The target was a Rieske domain-containing protein.

Target sequence: MAEKVCAEADIAVDSPMRVVVDGTAVAIVKDSAGVVHAIGDTCTHGDISLAEGFVEGDALECWAHGSKFSLTTGKPQNFPAYEPVPVFRVEVRDGDVYVDVHDPVPVD

Starting binder sequence: GKLSEEEIEREFMEFQMEQFGELVREYAEYEKAIGSGKSLSEIVSEVFSQMLSRASRSYKAFRKIKKAQ

Backbone model:
Amino acid sequence: MAEKVCAEADIAVDSPMRVVVDGTAVAIVKDSAGVVHAIGDTCTHGDISLAEGFVEGDALECWAHGSKFSLTTGKPQNFPAYEPVPVFRVEVRDGDVYVDVHDPVPVD
Amino acid sequence: GKLSEEEIEREFMEFQMEQFGELVREYAEYEKAIGSGKSLSEIVSEVFSQMLSRASRSYKAFRKIKKAQ
Repeated sequence: MAEKVCAEADIAVDSPMRVVVDGTAVAIVKDSAGVVHAIGDTCTHGDISLAEGFVEGDALECWAHGSKFSLTTGKPQNFPAYEPVPVFRVEVRDGDVYVDVHDPVPVD
Repeated sequence: GKLSEEEIEREFMEFQMEQFGELVREYAEYEKAIGSGKSLSEIVSEVFSQMLSRASRSYKAFRKIKKAQ
């Protein structure tokens, strides 16, 4: 079930936001194209919040170890992370952002 | 919070030194596993360069987290 997490306008481009949705920590990111993404907030290499990291193109970079996770697939793009983070479905309706943590994008 | 600016800076430097050693070791193991042929000096240089490129941003994140504790 998708939950309203914030207004779209509250998300600054390239400024990740951490929210908790139904007990799951989620990093919310608006990329340079204005697209809103939601991925699991916990870096798979270490117990580090990705929302404290940096947006680099189509990825979110961990501030501690420098692994970049694709905003669309959740896959790490570089060492040292080797496992993906979950990617959650996002819907923007009437200026509000909804995230469903119970129906992640399928892993191929 | 409880830590002075000097203490936060020292803790960050200690954290970075620990991460550098861990990343070099992990990177060397990875390069060996894929058979890349990279030398240790290349690996050290690459890890150092990557850490240097993000150091200011990493410090800002580290400081923010320490201030929130």

All structures and binding outcomes below were computed predictions, not measurements.

## Trial 1: Y30Q and A61G

The binder's Tyr30, in helix 1, lay against target Phe79, and its Ala61, in helix 2, against target Trp63. With Y30Q and A61G, predicted affinity declined, so the starting binder remained the working design. Gln30 kept the Phe79 contact and hydrogen-bonded to the target's Pro80 backbone, but Gly61 hardly reached Trp63. Losing the methyl group may have cost both packing and helix stability.

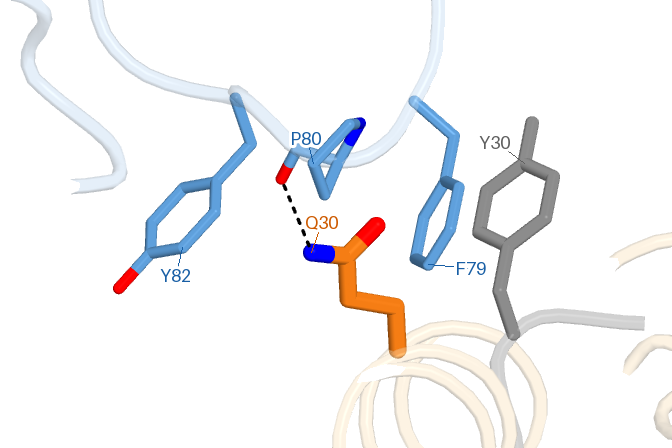
Y30Q beside target Phe79, Pro80 and Tyr82, with the old side chain gray, the new one orange and target residues blue. Only one of the repeated predictions is pictured each time, with dashes for its possible hydrogen bonds; the text counts only contacts that most of the models share.

## Trial 2: F15W and Q19L

In helix 1, Phe15 rested on target Trp63 and Ala64, while Gln19 hydrogen-bonded to target His65. Swapping in F15W and Q19L weakened modelled binding. Trp15 kept the same partners, whereas Leu19 only grazed Ala64 and His65. Leucine's side chain cannot hydrogen-bond, a plausible source of the loss.

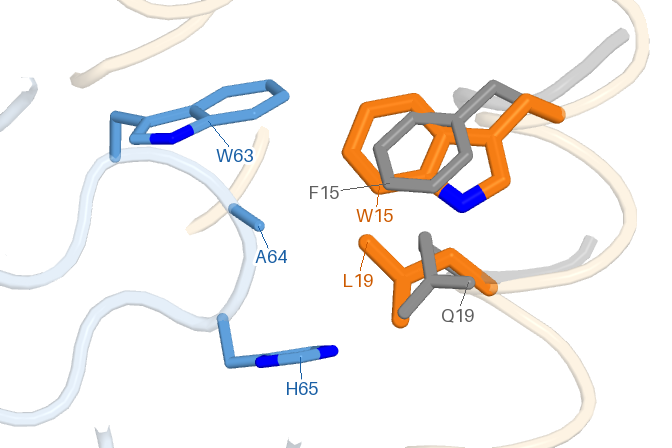
F15W and Q19L with target Trp63, Ala64 and His65.

## Trial 3: A61W and K64H

Binder Ala61 touched target Trp63, and Lys64, also in helix 2, formed a salt bridge with target Glu52. For the A61W and K64H variant, predicted binding deteriorated. No reliable pose emerged. Tryptophan may have been too bulky, and the shorter, mostly neutral histidine a poor partner for glutamate.

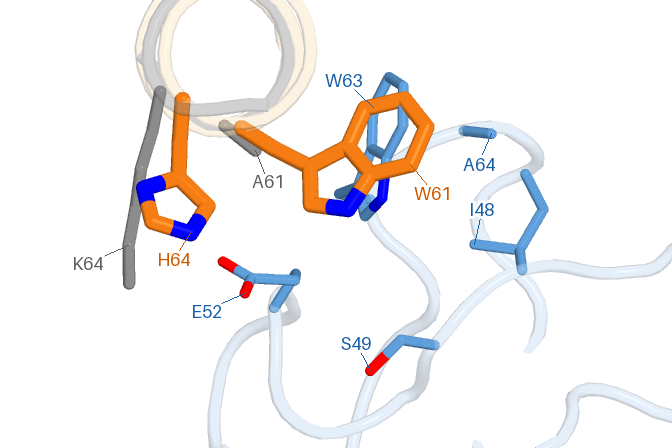
A61W and K64H, overlaid on the earlier pose, near target Glu52 and Trp63.

## Trial 4: R57Y and S58L

In helix 2, Arg57 lay on target Phe54 and formed salt bridges with Glu56 and Glu61, while binder Ser58 hydrogen-bonded to the target's Trp63 backbone. Introducing R57Y and S58L severely impaired predicted binding. The variant could not be placed with confidence. Lost charge pairing, crowding by leucine, or both could have been responsible.

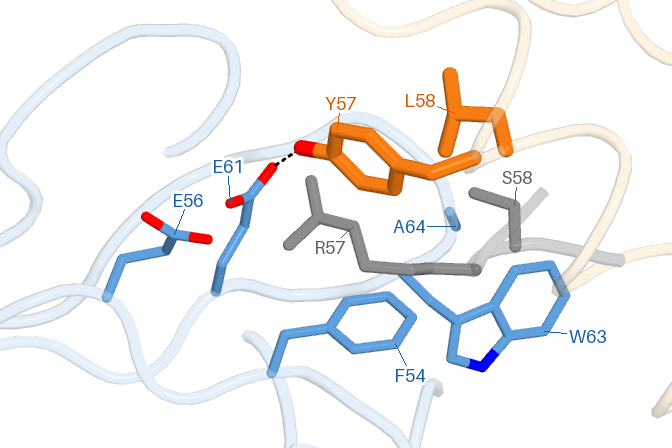
R57Y and S58L with target Phe54, Glu56, Glu61 and Trp63.

## Trial 5: R54V and S58A

Arg54, in helix 2, contacted target His65 and Gly66 and hydrogen-bonded to the backbone of Ala64 and His65; binder Ser58 bonded to the Trp63 backbone. The R54V and S58A variant roughly matched the working design in predicted binding and was not adopted. Val54 rested on His65 and Ala58 on Trp63. New packing by binder Phe15 and Leu23 may have offset the lost hydrogen bonds.

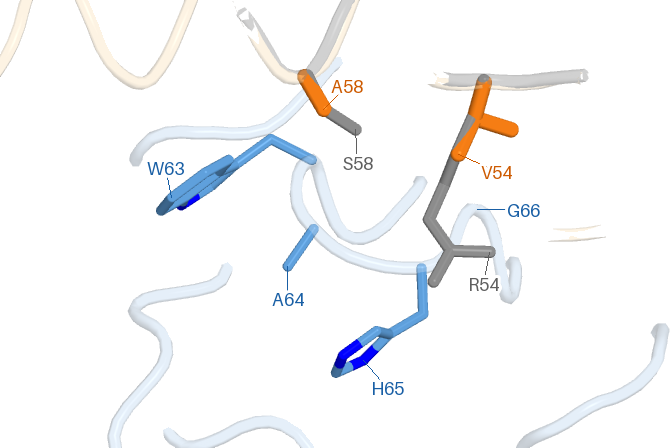
R54V and S58A, with the old binder overlaid on the new pose, near target Trp63, Ala64, His65 and Gly66.

## Trial 6: Y27K and R54Y

Tyr27, in helix 1, touched target Phe79, and binder Arg54 engaged the target loop from Ala64 to Gly66. Predicted binding after Y27K and R54Y was stronger, and both swaps entered the working design. Lys27 still lay on Phe79, while Tyr54 kept the backbone hydrogen bonds and added packing on Ala64. Binder Gln50 gained hydrogen bonds to target Asn78 and the His65 backbone. A closer fit along this loop may explain the pair's gain.

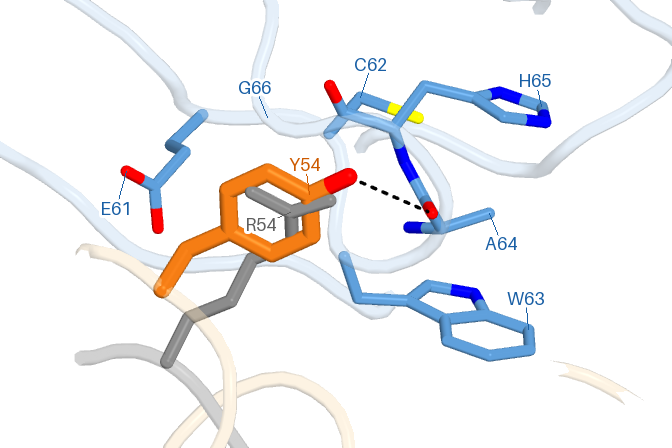
R54Y beside target Ala64, His65 and Gly66.

## Trial 7: R57H and A61R

Binder Arg57 paired with target Glu56 and Glu61, and binder Ala61 now touched target Phe54 and Trp63. With R57H and A61R, computed affinity fell. His57 made hydrogen bonds in place of the salt bridges, and Arg61 gained a salt bridge to target Glu52. The new pairing apparently did not offset the charge lost at 57 or the bulk added at 61.

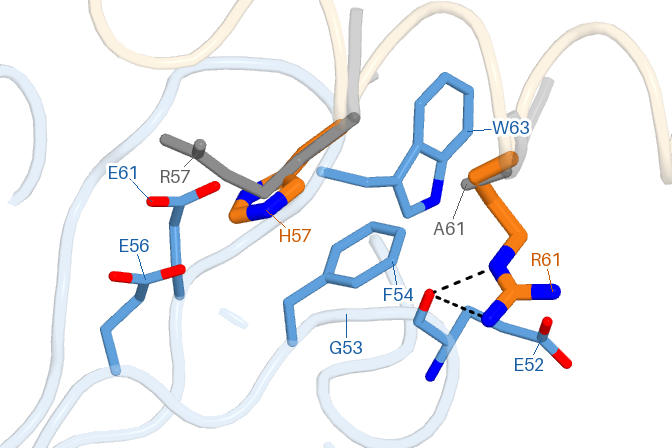
R57H and A61R with target Glu52, Phe54, Glu56, Glu61 and Trp63.

## Trial 8: Y30N and E46D

Binder Tyr30 now rested on target Tyr82, and Glu46, in helix 2, only brushed target Phe79. The swaps Y30N and E46D left predicted binding about as it was, and neither was kept. Asn30 touched and hydrogen-bonded to Tyr82, while Asp46 stayed marginal. Position 30 did not seem to need an aromatic ring.

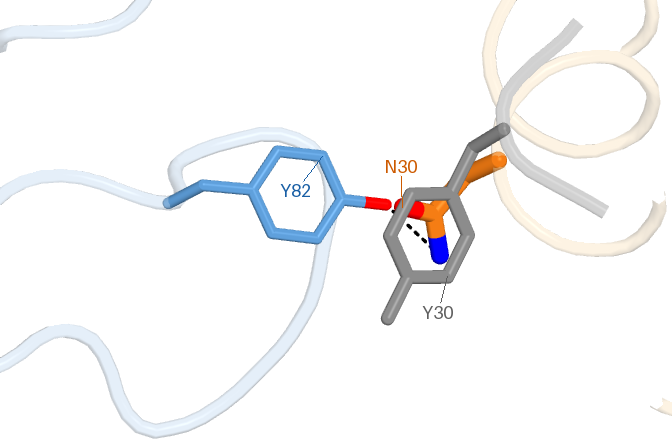
Y30N beside target Tyr82.

## Trial 9: F15W and V44T

Binder Phe15 sat on target Trp63 and Ala64, while Val44, in helix 2, made no lasting target contact. For the F15W and V44T variant, modelled binding improved, and it became the working design. Trp15 kept the same partners, Thr44 stayed off the interface, and binder Leu23 reached target His65. The larger ring may have covered its patch better, although its effect was not isolated. The result also cast suspicion on Q19L in trial 2.

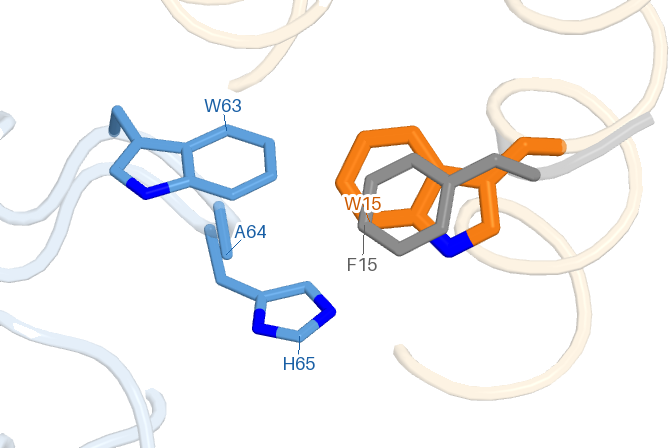
F15W with target Trp63, Ala64 and His65.

## Trial 10: A33S and S49R

Neither Ala33 in helix 1 nor Ser49 in helix 2 touched the target consistently. Introducing A33S and S49R had no clear effect on predicted binding, and the working design stood. The new residues also stayed off the interface, which probably explained the tolerance.

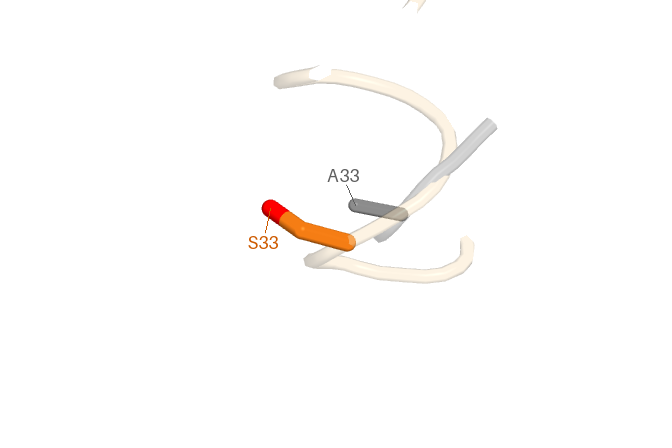
A33S, with no target residue close enough to be drawn.

## Trial 11: W15F and Q50D

Binder Trp15 lay on target Trp63 and Ala64. Gln50, in helix 2, hydrogen-bonded to target Asn78 and the backbone of His65 and Phe79. Against the W15F and Q50D variant, the working design remained the better predicted binder. Phe15 touched only Trp63, and Asp50 lost steady contact. Aspartate is shorter than glutamine and lacks its amide donor, so it probably could not sustain those bonds.

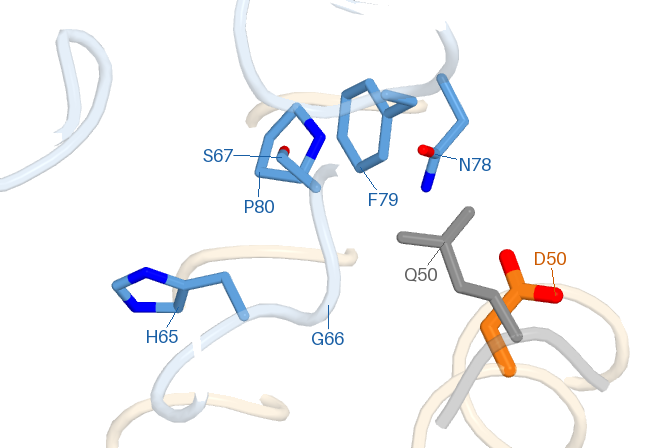
Q50D near target His65, Asn78 and Phe79.

## Trial 12: E26A and R57L

Glu26, in helix 1, hydrogen-bonded to target His45, and binder Arg57 paired with target Glu56 and Glu61. Predicted binding after E26A and R57L was far weaker. Ala26 merely skimmed target Tyr82, Leu57 disengaged, and binder Gln19 lost its bond to target His65. Removing a polar anchor from each helix probably let the binder shift.

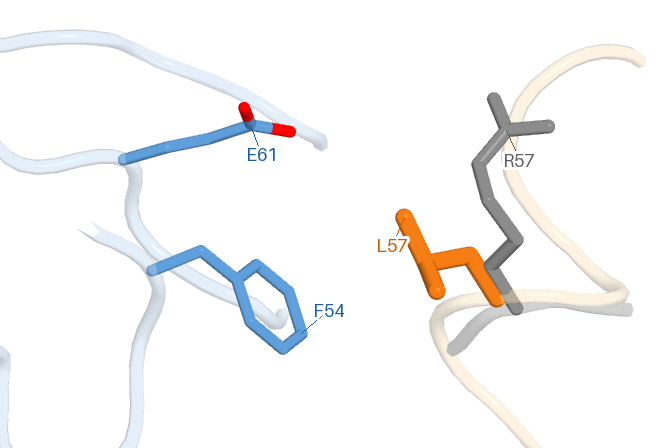
R57L, with the old binder overlaid on the new pose, near target Phe54 and Glu61.

## Trial 13: S58I and A61R

Binder Ser58 bonded to the target's Trp63 backbone, and binder Ala61 sat against target Phe54 and Trp63. With S58I and A61R, expected affinity dropped sharply. No dependable pose was found. Since alanine had been tolerated at 58, crowding near Trp63 seemed a likelier cause than the missing hydroxyl.

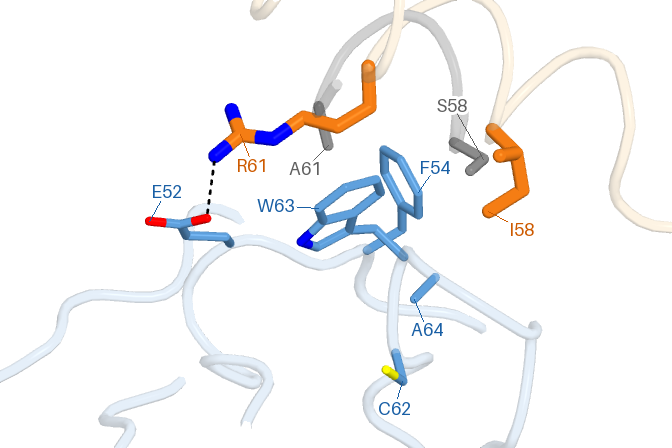
S58I and A61R with target Glu52, Phe54 and Trp63.

## Trial 14: Y30L and K38M

Binder Tyr30 touched target Tyr82, while Lys38, in the loop between the helices, had no steady target contact. Together, Y30L and K38M strengthened predicted binding and were carried forward. Leu30 only grazed target Phe79, and Met38 remained away from the interface. Binder Leu23 and Glu26 gained packing on Phe79, but other contacts were lost, leaving the gain without a clear explanation.

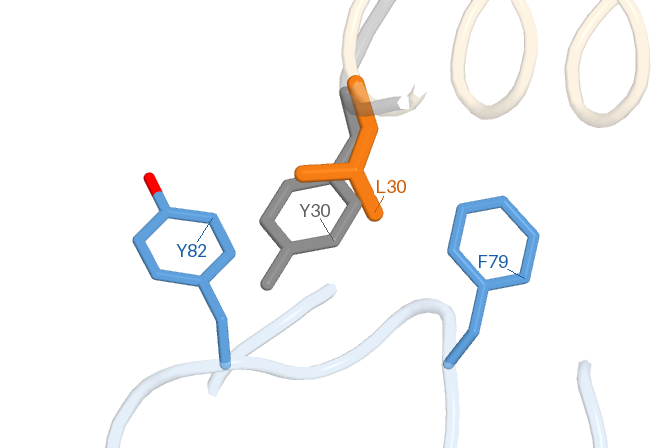
Y30L near target Phe79 and Tyr82.

## Trial 15: R57K and F62Q

Binder Arg57 lay on target Phe54 and paired with Glu56 and Glu61, while Phe62, in helix 2, rested on target Trp63. For the R57K and F62Q variant, computed binding deteriorated greatly. Both new residues kept their partners, but binder Lys64 lost its salt bridge to target Glu52. Glutamine may have covered Trp63 poorly, or lysine may have fitted less well than arginine's flat guanidinium group.

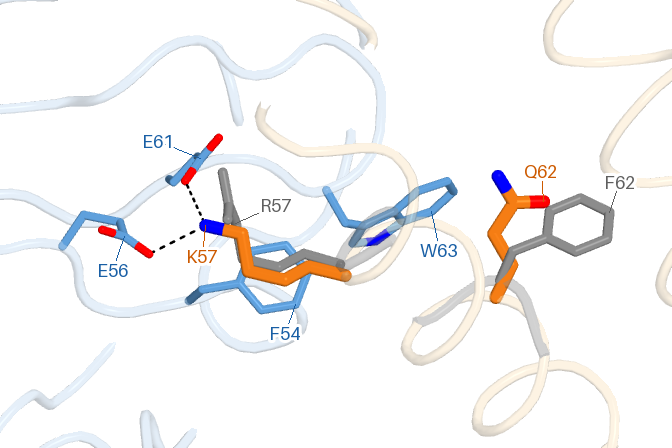
R57K and F62Q with target Phe54, Glu56, Glu61 and Trp63.

## Trial 16: Y54F and K64L

Binder Tyr54 touched target His65 and Gly66 and hydrogen-bonded to the His65 backbone, while binder Lys64 paired with target Glu52. Introducing Y54F and K64L badly impaired predicted binding. No convincing pose remained. Both swaps removed polar contacts, but valine had been tolerated at 54 in an earlier design, so the lost charge at 64 was the likelier cause.

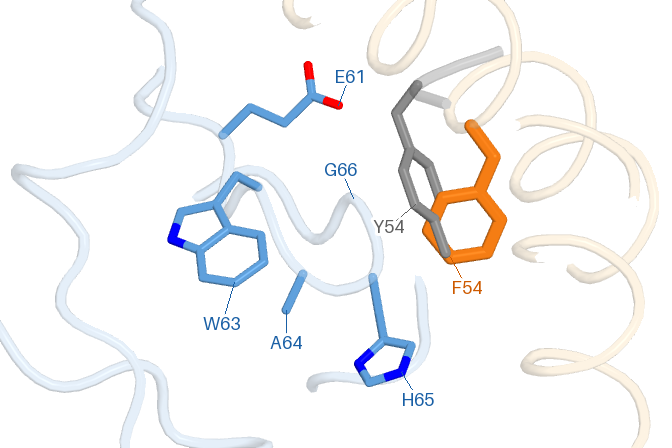
Y54F near target Ala64, His65 and Gly66.

## The resulting design

The best design was the trial 14 variant, carrying F15W, Y27K, Y30L, K38M, V44T and R54Y. It had a confidently modelled interface and was predicted to bind far better than the starting binder.

Final sequence: GKLSEEEIEREFMEWQMEQFGELVREKAELEKAIGSGMSLSEITSEVFSQMLSYASRSYKAFRKIKKAQ

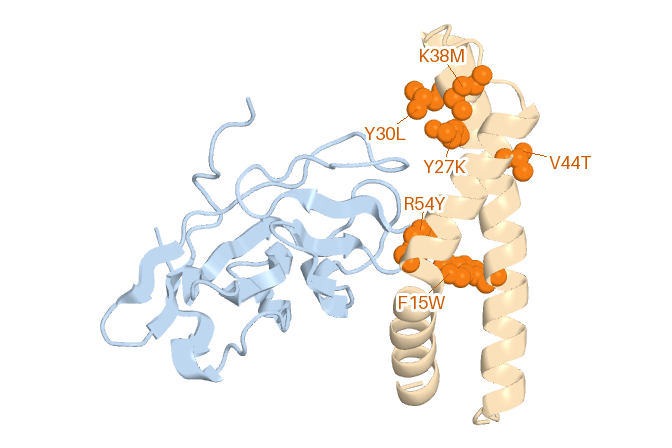
The final complex, with the target pale blue, the binder pale orange and side chains that differ from the start as orange spheres.

## What the target wanted

Because swaps came in pairs, preferences at single positions remained inferences. Around target Trp63, the predictions favored aromatic binder residues, Trp15 and Phe62, together with small ones, serine or alanine at 58 and alanine at 61. At the target's glutamates they favored positive charge, with Arg57 facing Glu56 and Glu61, and Lys64 facing Glu52.

Along the target's His45, His65 and Phe79 loops, they favored hydrogen bonding by binder Gln19, Glu26, Gln50 and Tyr54, supported by packing from Leu23 and Lys27. Binder positions 30, 33, 46 and 49 appeared more forgiving.

The predictions argued against bulk at 58 or 61, glycine at 61, replacing Arg57 even with lysine, removing the charge at 64, and giving up the hydrogen bonds at 19, 26 or 50.